The starting design is a nanobody that rests its CDR3 loop against the helices of its target, an HxlR-type helix-turn-helix protein from Mesorhizobium.

Target sequence: MINSTSDRSEDEDRVVHELFADKWTILVLQAIYRAESALRFNVLKRQLVGITQKTLTQSLRRLERNGLISRRLVDTAPPGVEYSVTDLGRSVRTLLNAIHHWTHDNADQITRAQHLFDQKQPKPSNGAW

Starting nanobody: DVQLVESGGGLVQPGGSLRLSCAASGDISRFDSMGWYRQAPGKQRELVATITSGGDTDYADSVKGRFTISRDNAKNTVYLQMNSLRPEDTAVYYCNALSLRLFRPFVDYWGQGTLVTVSS

Predicted starting complex, target first:
Amino acid sequence: MINSTSDRSEDEDRVVHELFADKWTILVLQAIYRAESALRFNVLKRQLVGITQKTLTQSLRRLERNGLISRRLVDTAPPGVEYSVTDLGRSVRTLLNAIHHWTHDNADQITRAQHLFDQKQPKPSNGAW
Amino acid sequence: DVQLVESGGGLVQPGGSLRLSCAASGDISRFDSMGWYRQAPGKQRELVATITSGGDTDYADSVKGRFTISRDNAKNTVYLQMNSLRPEDTAVYYCNALSLRLFRPFVDYWGQGTLVTVSS
Repeated sequence: MINSTSDRSEDEDRVVHELFADKWTILVLQAIYRAESALRFNVLKRQLVGITQKTLTQSLRRLERNGLISRRLVDTAPPGVEYSVTDLGRSVRTLLNAIHHWTHDNADQITRAQHLFDQKQPKPSNGAW
Repeated sequence: DVQLVESGGGLVQPGGSLRLSCAASGDISRFDSMGWYRQAPGKQRELVATITSGGDTDYADSVKGRFTISRDNAKNTVYLQMNSLRPEDTAVYYCNALSLRLFRPFVDYWGQGTLVTVSS
């Protein structure tokens, strides 16, 4: 019987895609690991200005499924759910810092390349092409 | 580099009103949001209200309908109008300014706080 075992390379690609598919998954993770304590859903939504409830729910589910955050029931009145970063989730900070560092170090070269590209593109003038 | 200075705190009776101000030393339009937090004795700091650069507002459930956040970009100032005050609103109120940054630490600034006491 041909089983459903995925290629390991495809599984790794899927993890990268889920983490970096949109800015909100990364911003949600960043909000959680900067916090001193576990955060409730509504606290996250208020901090992450511009996020929709649907997007926040999807990002939290994605992060939990990949083991980057943990979800905990809290015995309060009313009962609630809190989110906190795992050790694995905290380790993603090194990756994010590396992206930032690379971008910072290469910003002038990238900006120059953008300007050269834009100078080669025809621009409309007064409605003409 | 940006300093935030709160004012307008004080002693007020239950049912009374106060208006808090947060004056910034720099251009507040650069931040994704500004907001008010509060910390009562022995409790963790909690979010009270936020306002975005576009003027959208959000409130903690405990203050909805009683508090109104606003901003004046020309004065680099954010306000919190607090009406129908209750003893449980007693806290130090802090102004916050926040920029969300992808792949890097968020940038936030905090004021020193202004005390609000609601007591008869």

With each chain numbered sequentially, binder L102, F103 and F106 cover a largely hydrophobic surface that includes target F20, I26, L27, L96 and I99. The CDR3 backbone hydrogen-bonds to target Q30, and binder D108 forms a salt bridge with target R34. Nearby, CDR2 and framework L47 meet target R46 and V49. All structures and binding effects here are computed, not measured.

## Round 1

How does S99H+F103Y affect binding? Positively, the prediction says, and the pair becomes the baseline. Binder 99 has no steady contact before or after. Y103 stays against target L96 and I99 but gives up F20, I26 and a backbone bond to Q30. Meanwhile, binder L102 bonds to target Q30 and binder L98 reaches target R34. Neither mutation can be credited alone.

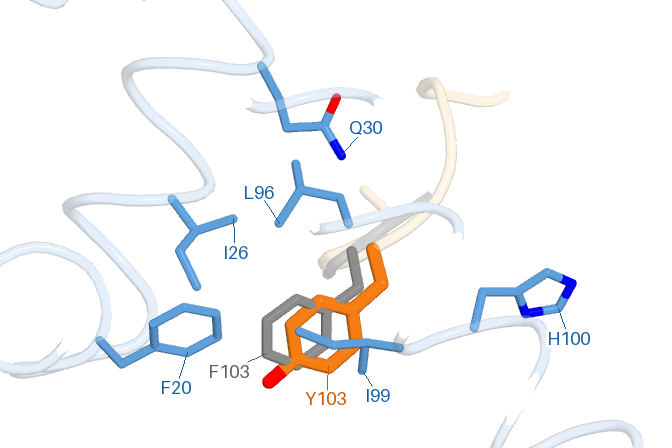
F103Y near target F20, L96 and I99, with the old side chain gray, the new one orange and target residues blue. Dashes in these pictures mark polar contacts in a single prediction; some don't hold up in repeat predictions, and the text doesn't count them.

## Round 2

Is D58W+L102Q a gain, a loss or neutral? A large predicted loss, with no reliable pose. Binder D58 forms a salt bridge with target R46 that tryptophan cannot make, and glutamine brings polarity where L102 meets target K23, I26 and L27. Either could be responsible.

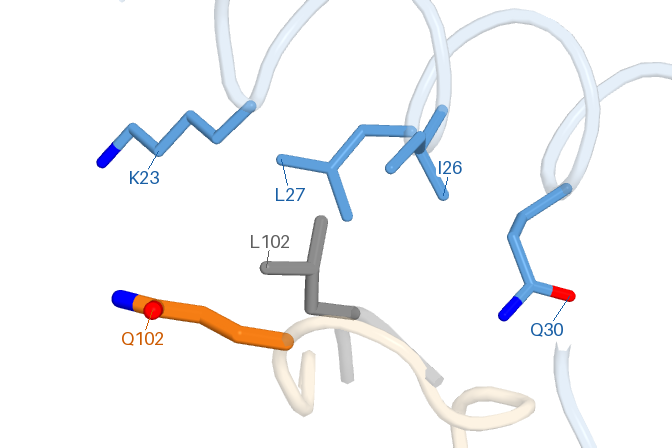
L102Q laid onto the earlier pose, beside target K23, I26 and L27.

## Round 3

Can R101G+Y103L out-bind the baseline? No, it is predicted to fall far short, and its placement is uncertain. Binder R101 bonds to target Q30 through its backbone, which glycine may make too flexible. Leucine removes the ring lying against target L96 and I99.

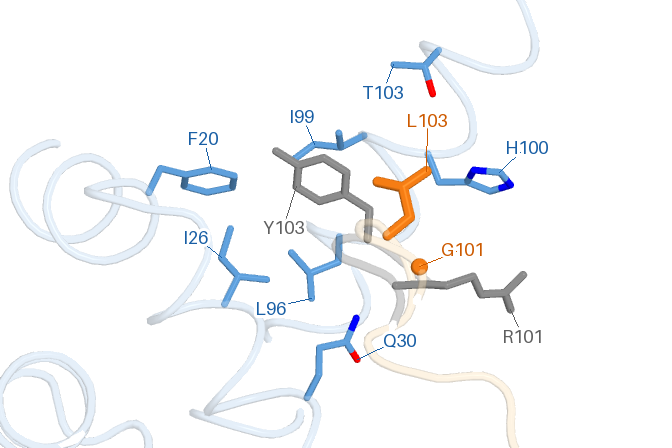
R101G+Y103L laid onto the earlier pose, near target Q30, L96 and I99.

## Round 4

What's the verdict on L98M+Y103K? Unfavorable: much weaker predicted binding, without a dependable pose. Methionine is a mild replacement for binder L98, which touches target R34. Lysine seems the likelier problem, since it would put a charge beside hydrophobic target L96 and I99.

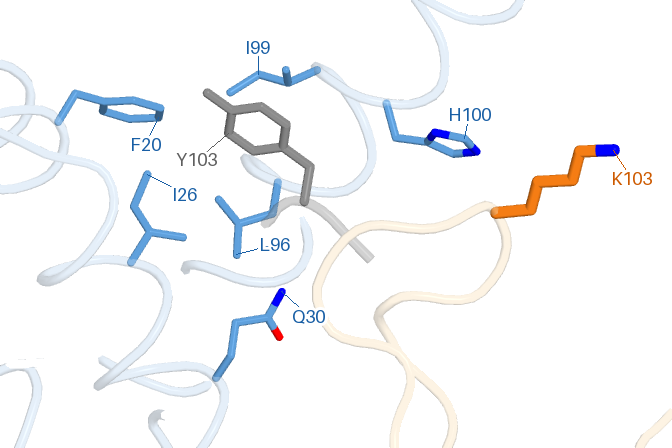
Y103K laid onto the earlier pose, near target L96 and I99.

## Round 5

Does L98Y+F106K make the binder less sticky? Yes, far less in the prediction, and no convincing pose emerges. Binder F106 covers target L27, Q30, A31 and L48. Lysine would replace that broad ring with a positive charge near target R34, where the bulkier binder Y98 also needs room.

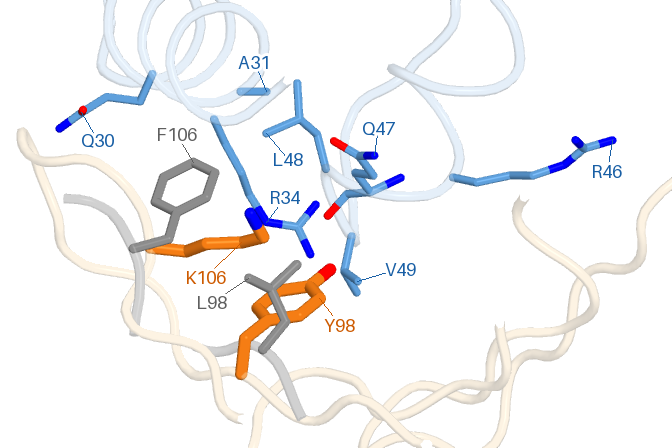
L98Y+F106K laid onto the earlier pose, near target A31, R34 and L48.

## Round 6

What is the impact of L102F+Y103F? Negative, by the prediction. Binder F102 keeps leucine's contacts with target K23, I26 and L27, while F103 adds target F20 to L96 and I99. These contacts do not explain the decline.

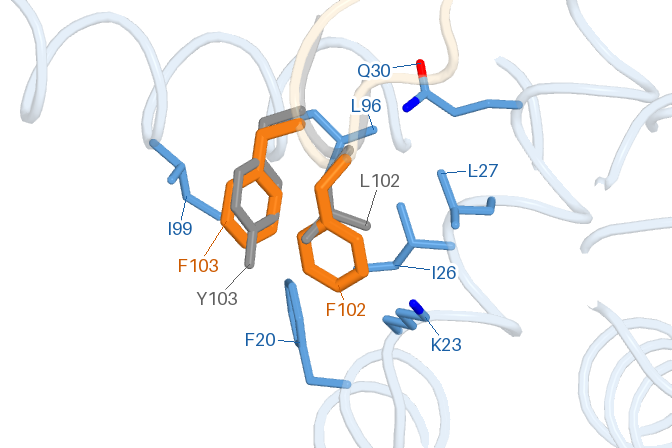
L102F+Y103F against target F20, K23, I26, L27, L96 and I99.

## Round 7

Does L102A+R104I count as a gain, a loss or neutral? Neutral, as computed, so the baseline stays. Binder A102 loses target I26, while I104 adds target I99 to H100. Both keep their backbone bonds to target Q30. Binder Y103 leaves target L96 and I99 for K23 and the F20 backbone, so losses and gains may cancel.

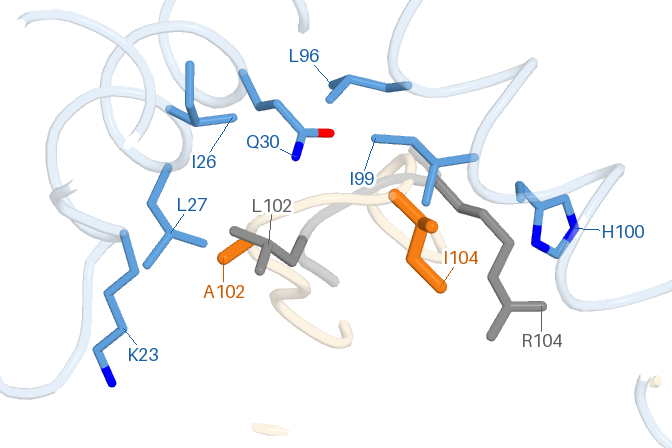
L102A+R104I near target L27, Q30, I99 and H100.

## Round 8

Can S33Y+Y103L beat the baseline? No, predicted binding drops sharply and the pose is unresolved. Binder S33 only grazes target V49, and tyrosine may not fit there. As in round 3, binder 103 also loses its ring beside target L96 and I99, making leucine a shared suspect.

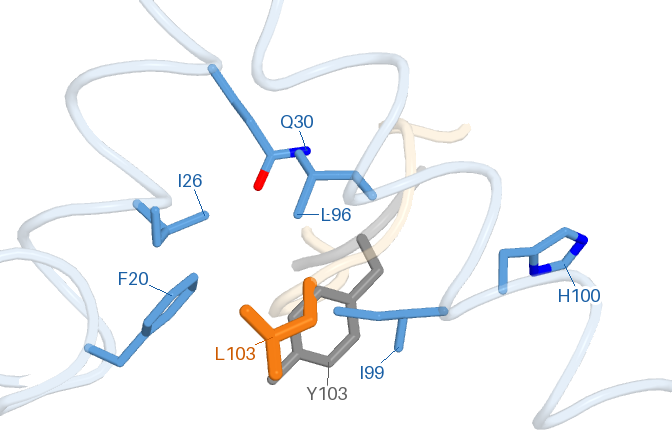
Y103L near target F20, L96 and I99.

## Round 9

What's the binding verdict on N96Y+L98V? Unfavorable: weaker in the model. Binder Y96 merely brushes target R34, as asparagine does, and the shorter V98 loses leucine's contact with that arginine. The added ring apparently offers nothing in return.

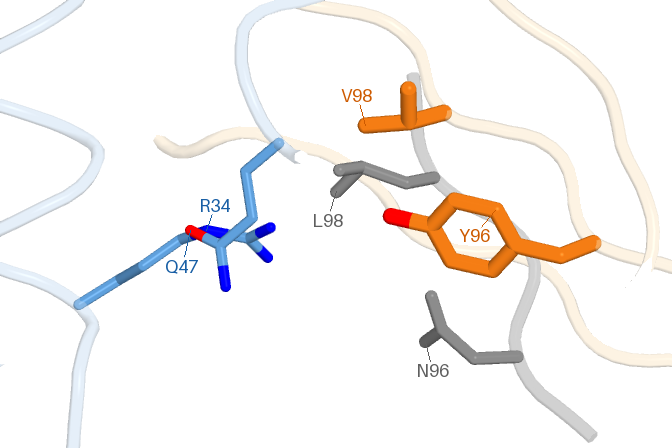
N96Y+L98V near target R34 and Q47.

## Round 10

With T52S, does the binder become less sticky? No, it is predicted to become stickier, and this is the new baseline. Binder S52 still touches target V49. Elsewhere, binder Y37 gains a hydrogen bond to target R34, and binder T50 bonds to the target's R46 backbone. Removing a methyl group may let this face settle more snugly.

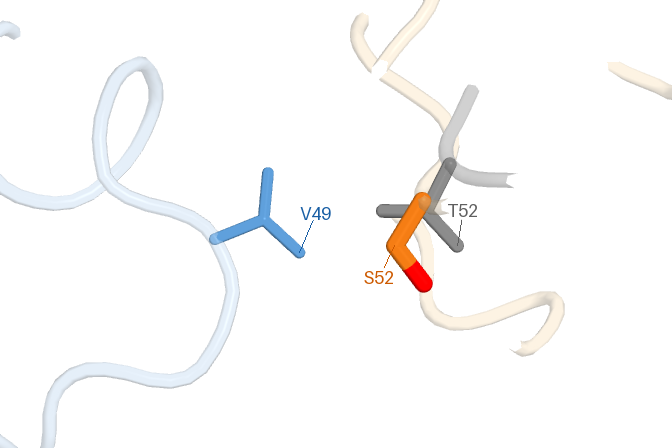
T52S beside target V49.

## Round 11

How would you describe the impact of T50Y? Strongly negative, according to the prediction. Tyrosine still touches target R46 but loses threonine's bond to its backbone. Binder D58 also stops packing against that arginine, and binder Y37 and L98 lose their contacts with target R34. The ring probably crowds a spot suited to a short hydroxyl side chain.

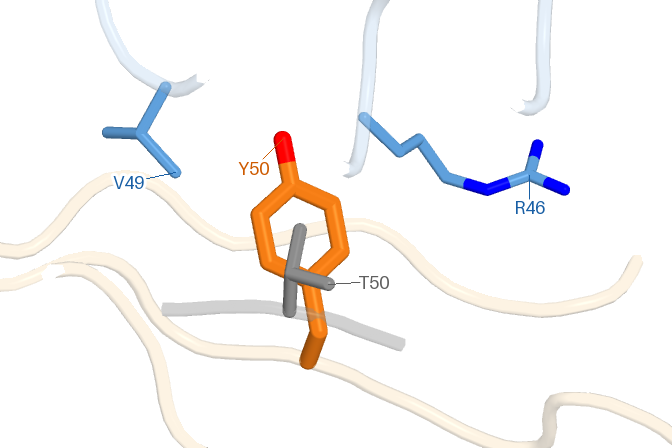
T50Y beside target R46 and V49.

## Round 12

Is T50S+Y103F a gain, a loss or neutral? A predicted gain, and it becomes the baseline. Binder S50 keeps the bond to the target's R46 backbone and now packs against V49. Binder L47 gains a backbone bond to target R46 and binder D56 reaches target G50, though several contacts with target R34 disappear. At binder 103, either ring touches target F20, L96 and I99 in this setting. The credit belongs to the pair.

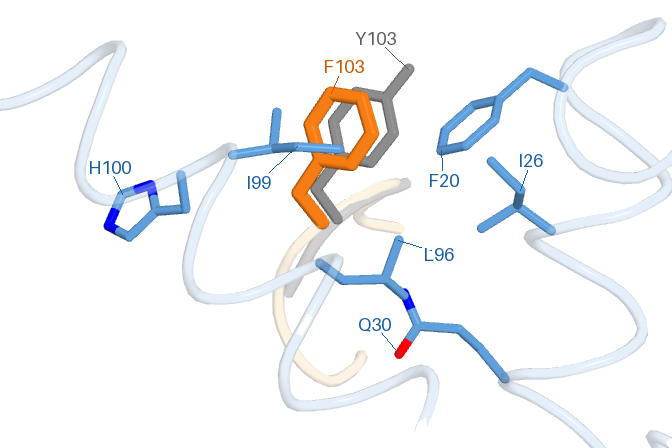
Y103F against target F20, L96 and I99.

## Round 13

Can S50T+R104I out-bind the baseline? No, the prediction is a tie, and neither mutation is kept. Binder T50 retains the bond to the target's R46 backbone, and I104 contacts target Q30 and H100 as arginine does. The charge at binder 104 therefore looks dispensable. Binder Y37 regains its bond to target R34 without evident benefit.

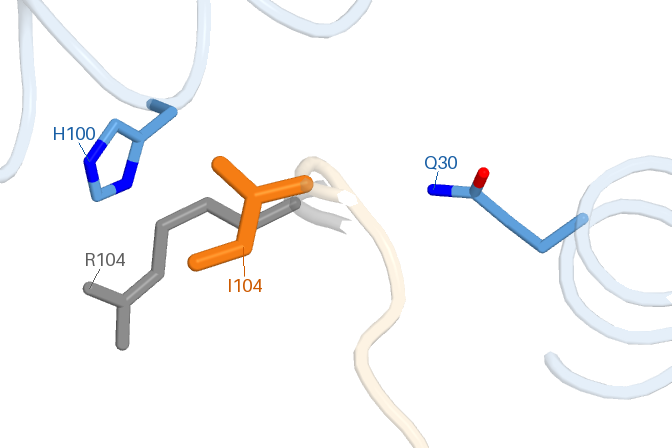
R104I beside target Q30 and H100.

## Round 14

What's the verdict on S52Y+F106Y? Unfavorable: much weaker predicted binding, in a shifted pose. Binder 52 moves from target V49 to R46 and Q47, and binder L47 loses its hold on both. Binder Y106 leaves target L27, A31 and L48 and reaches Y33. Extra bulk at either position may displace the nanobody.

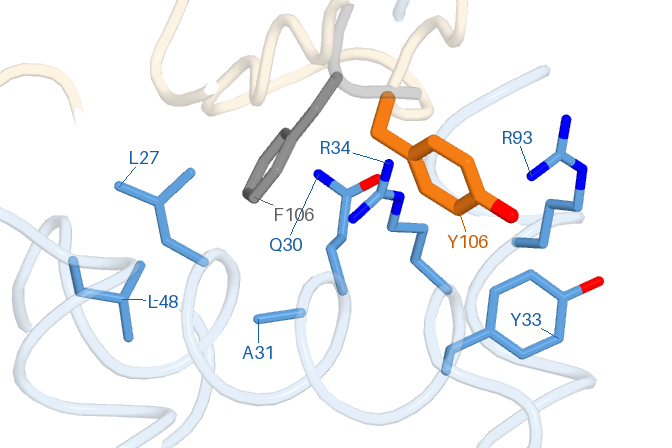
F106Y near target Q30, Y33 and R34.

## Round 15

Does S50T+S52N leave the binder less sticky? No, it is modelled as about equally sticky, and the baseline stands. Binder T50 preserves the bond to the target's R46 backbone, and N52 adds one to the V49 backbone. The new bond may only repay the cost of stripping water from asparagine.

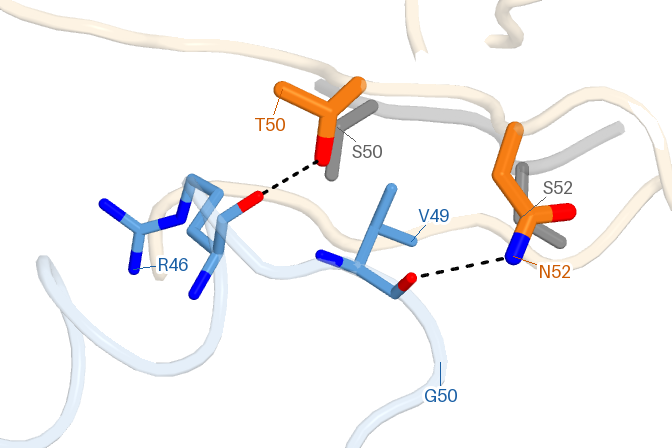
S50T+S52N beside target R46, V49 and G50.

## Round 16

How does S50E+F103L affect binding? Very negatively in the prediction, which finds no trustworthy pose. Glutamate replaces the small hydroxyl side chain that bonds to the target's R46 backbone, and leucine removes the ring against target F20, L96 and I99. Either could undermine the fit.

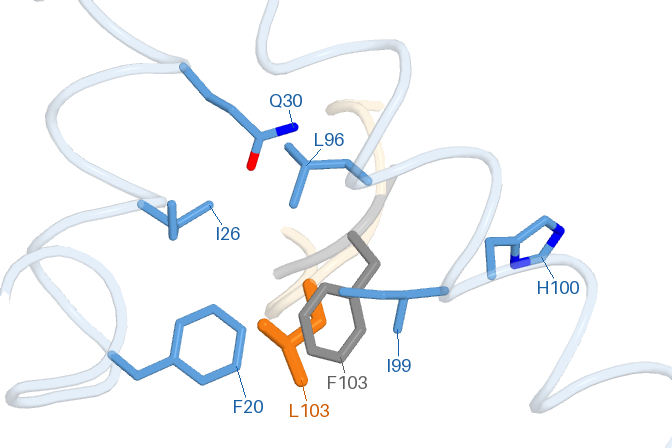
F103L near target F20, L96 and I99.

## Round 17

Is D58E a gain, a loss or neutral? A large predicted loss. Binder D58 forms salt bridges with target K45 and R46, whereas glutamate only rests against R46. Binder L47 and S50 also lose their hydrogen bonds to that arginine. The charge is unchanged, so the extra methylene probably spoils the geometry.

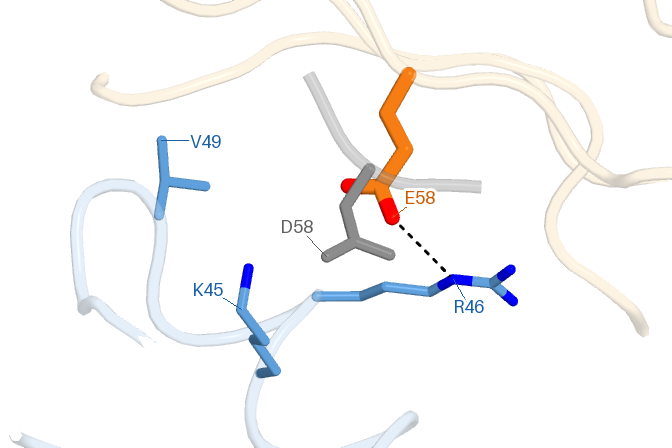
D58E beside target K45, R46 and V49.

## What the target favors

The best design comes from round 12 and carries T50S+T52S+S99H, with F103 restored. It is predicted to bind far better than the start, with moderate confidence in its interface.

Final nanobody: DVQLVESGGGLVQPGGSLRLSCAASGDISRFDSMGWYRQAPGKQRELVASISSGGDTDYADSVKGRFTISRDNAKNTVYLQMNSLRPEDTAVYYCNALHLRLFRPFVDYWGQGTLVTVSS

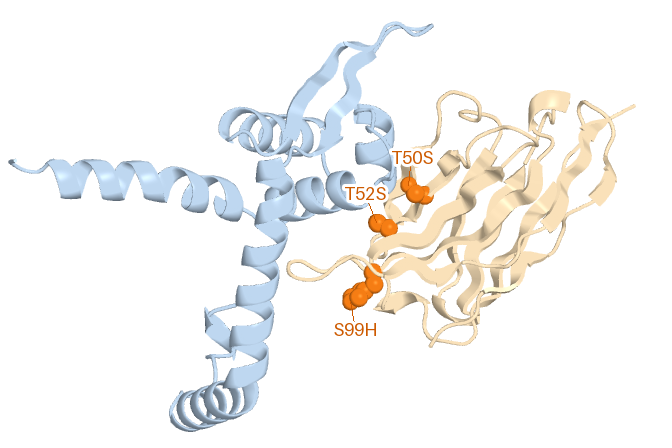
The final complex, with the target pale blue, the binder pale orange and side chains that differ from the start as orange spheres.

On the helices, the predictions favor an aromatic ring at binder 103, facing target F20, L96 and I99, and phenylalanine at binder 106, over target L27, A31 and L48. Every variant with leucine or lysine at 103, or lysine or tyrosine at 106, fares badly, though each carries a second mutation. The CDR3 backbone should keep its bonds to target Q30, while binder 104 tolerates isoleucine as well as arginine.

Around target K45, R46 and V49, the predictions favor serine or threonine at binder 50, a compact polar residue such as serine at 52, and aspartate at 58. They argue against bulky rings on this face, and against lengthening that aspartate even when its charge is kept.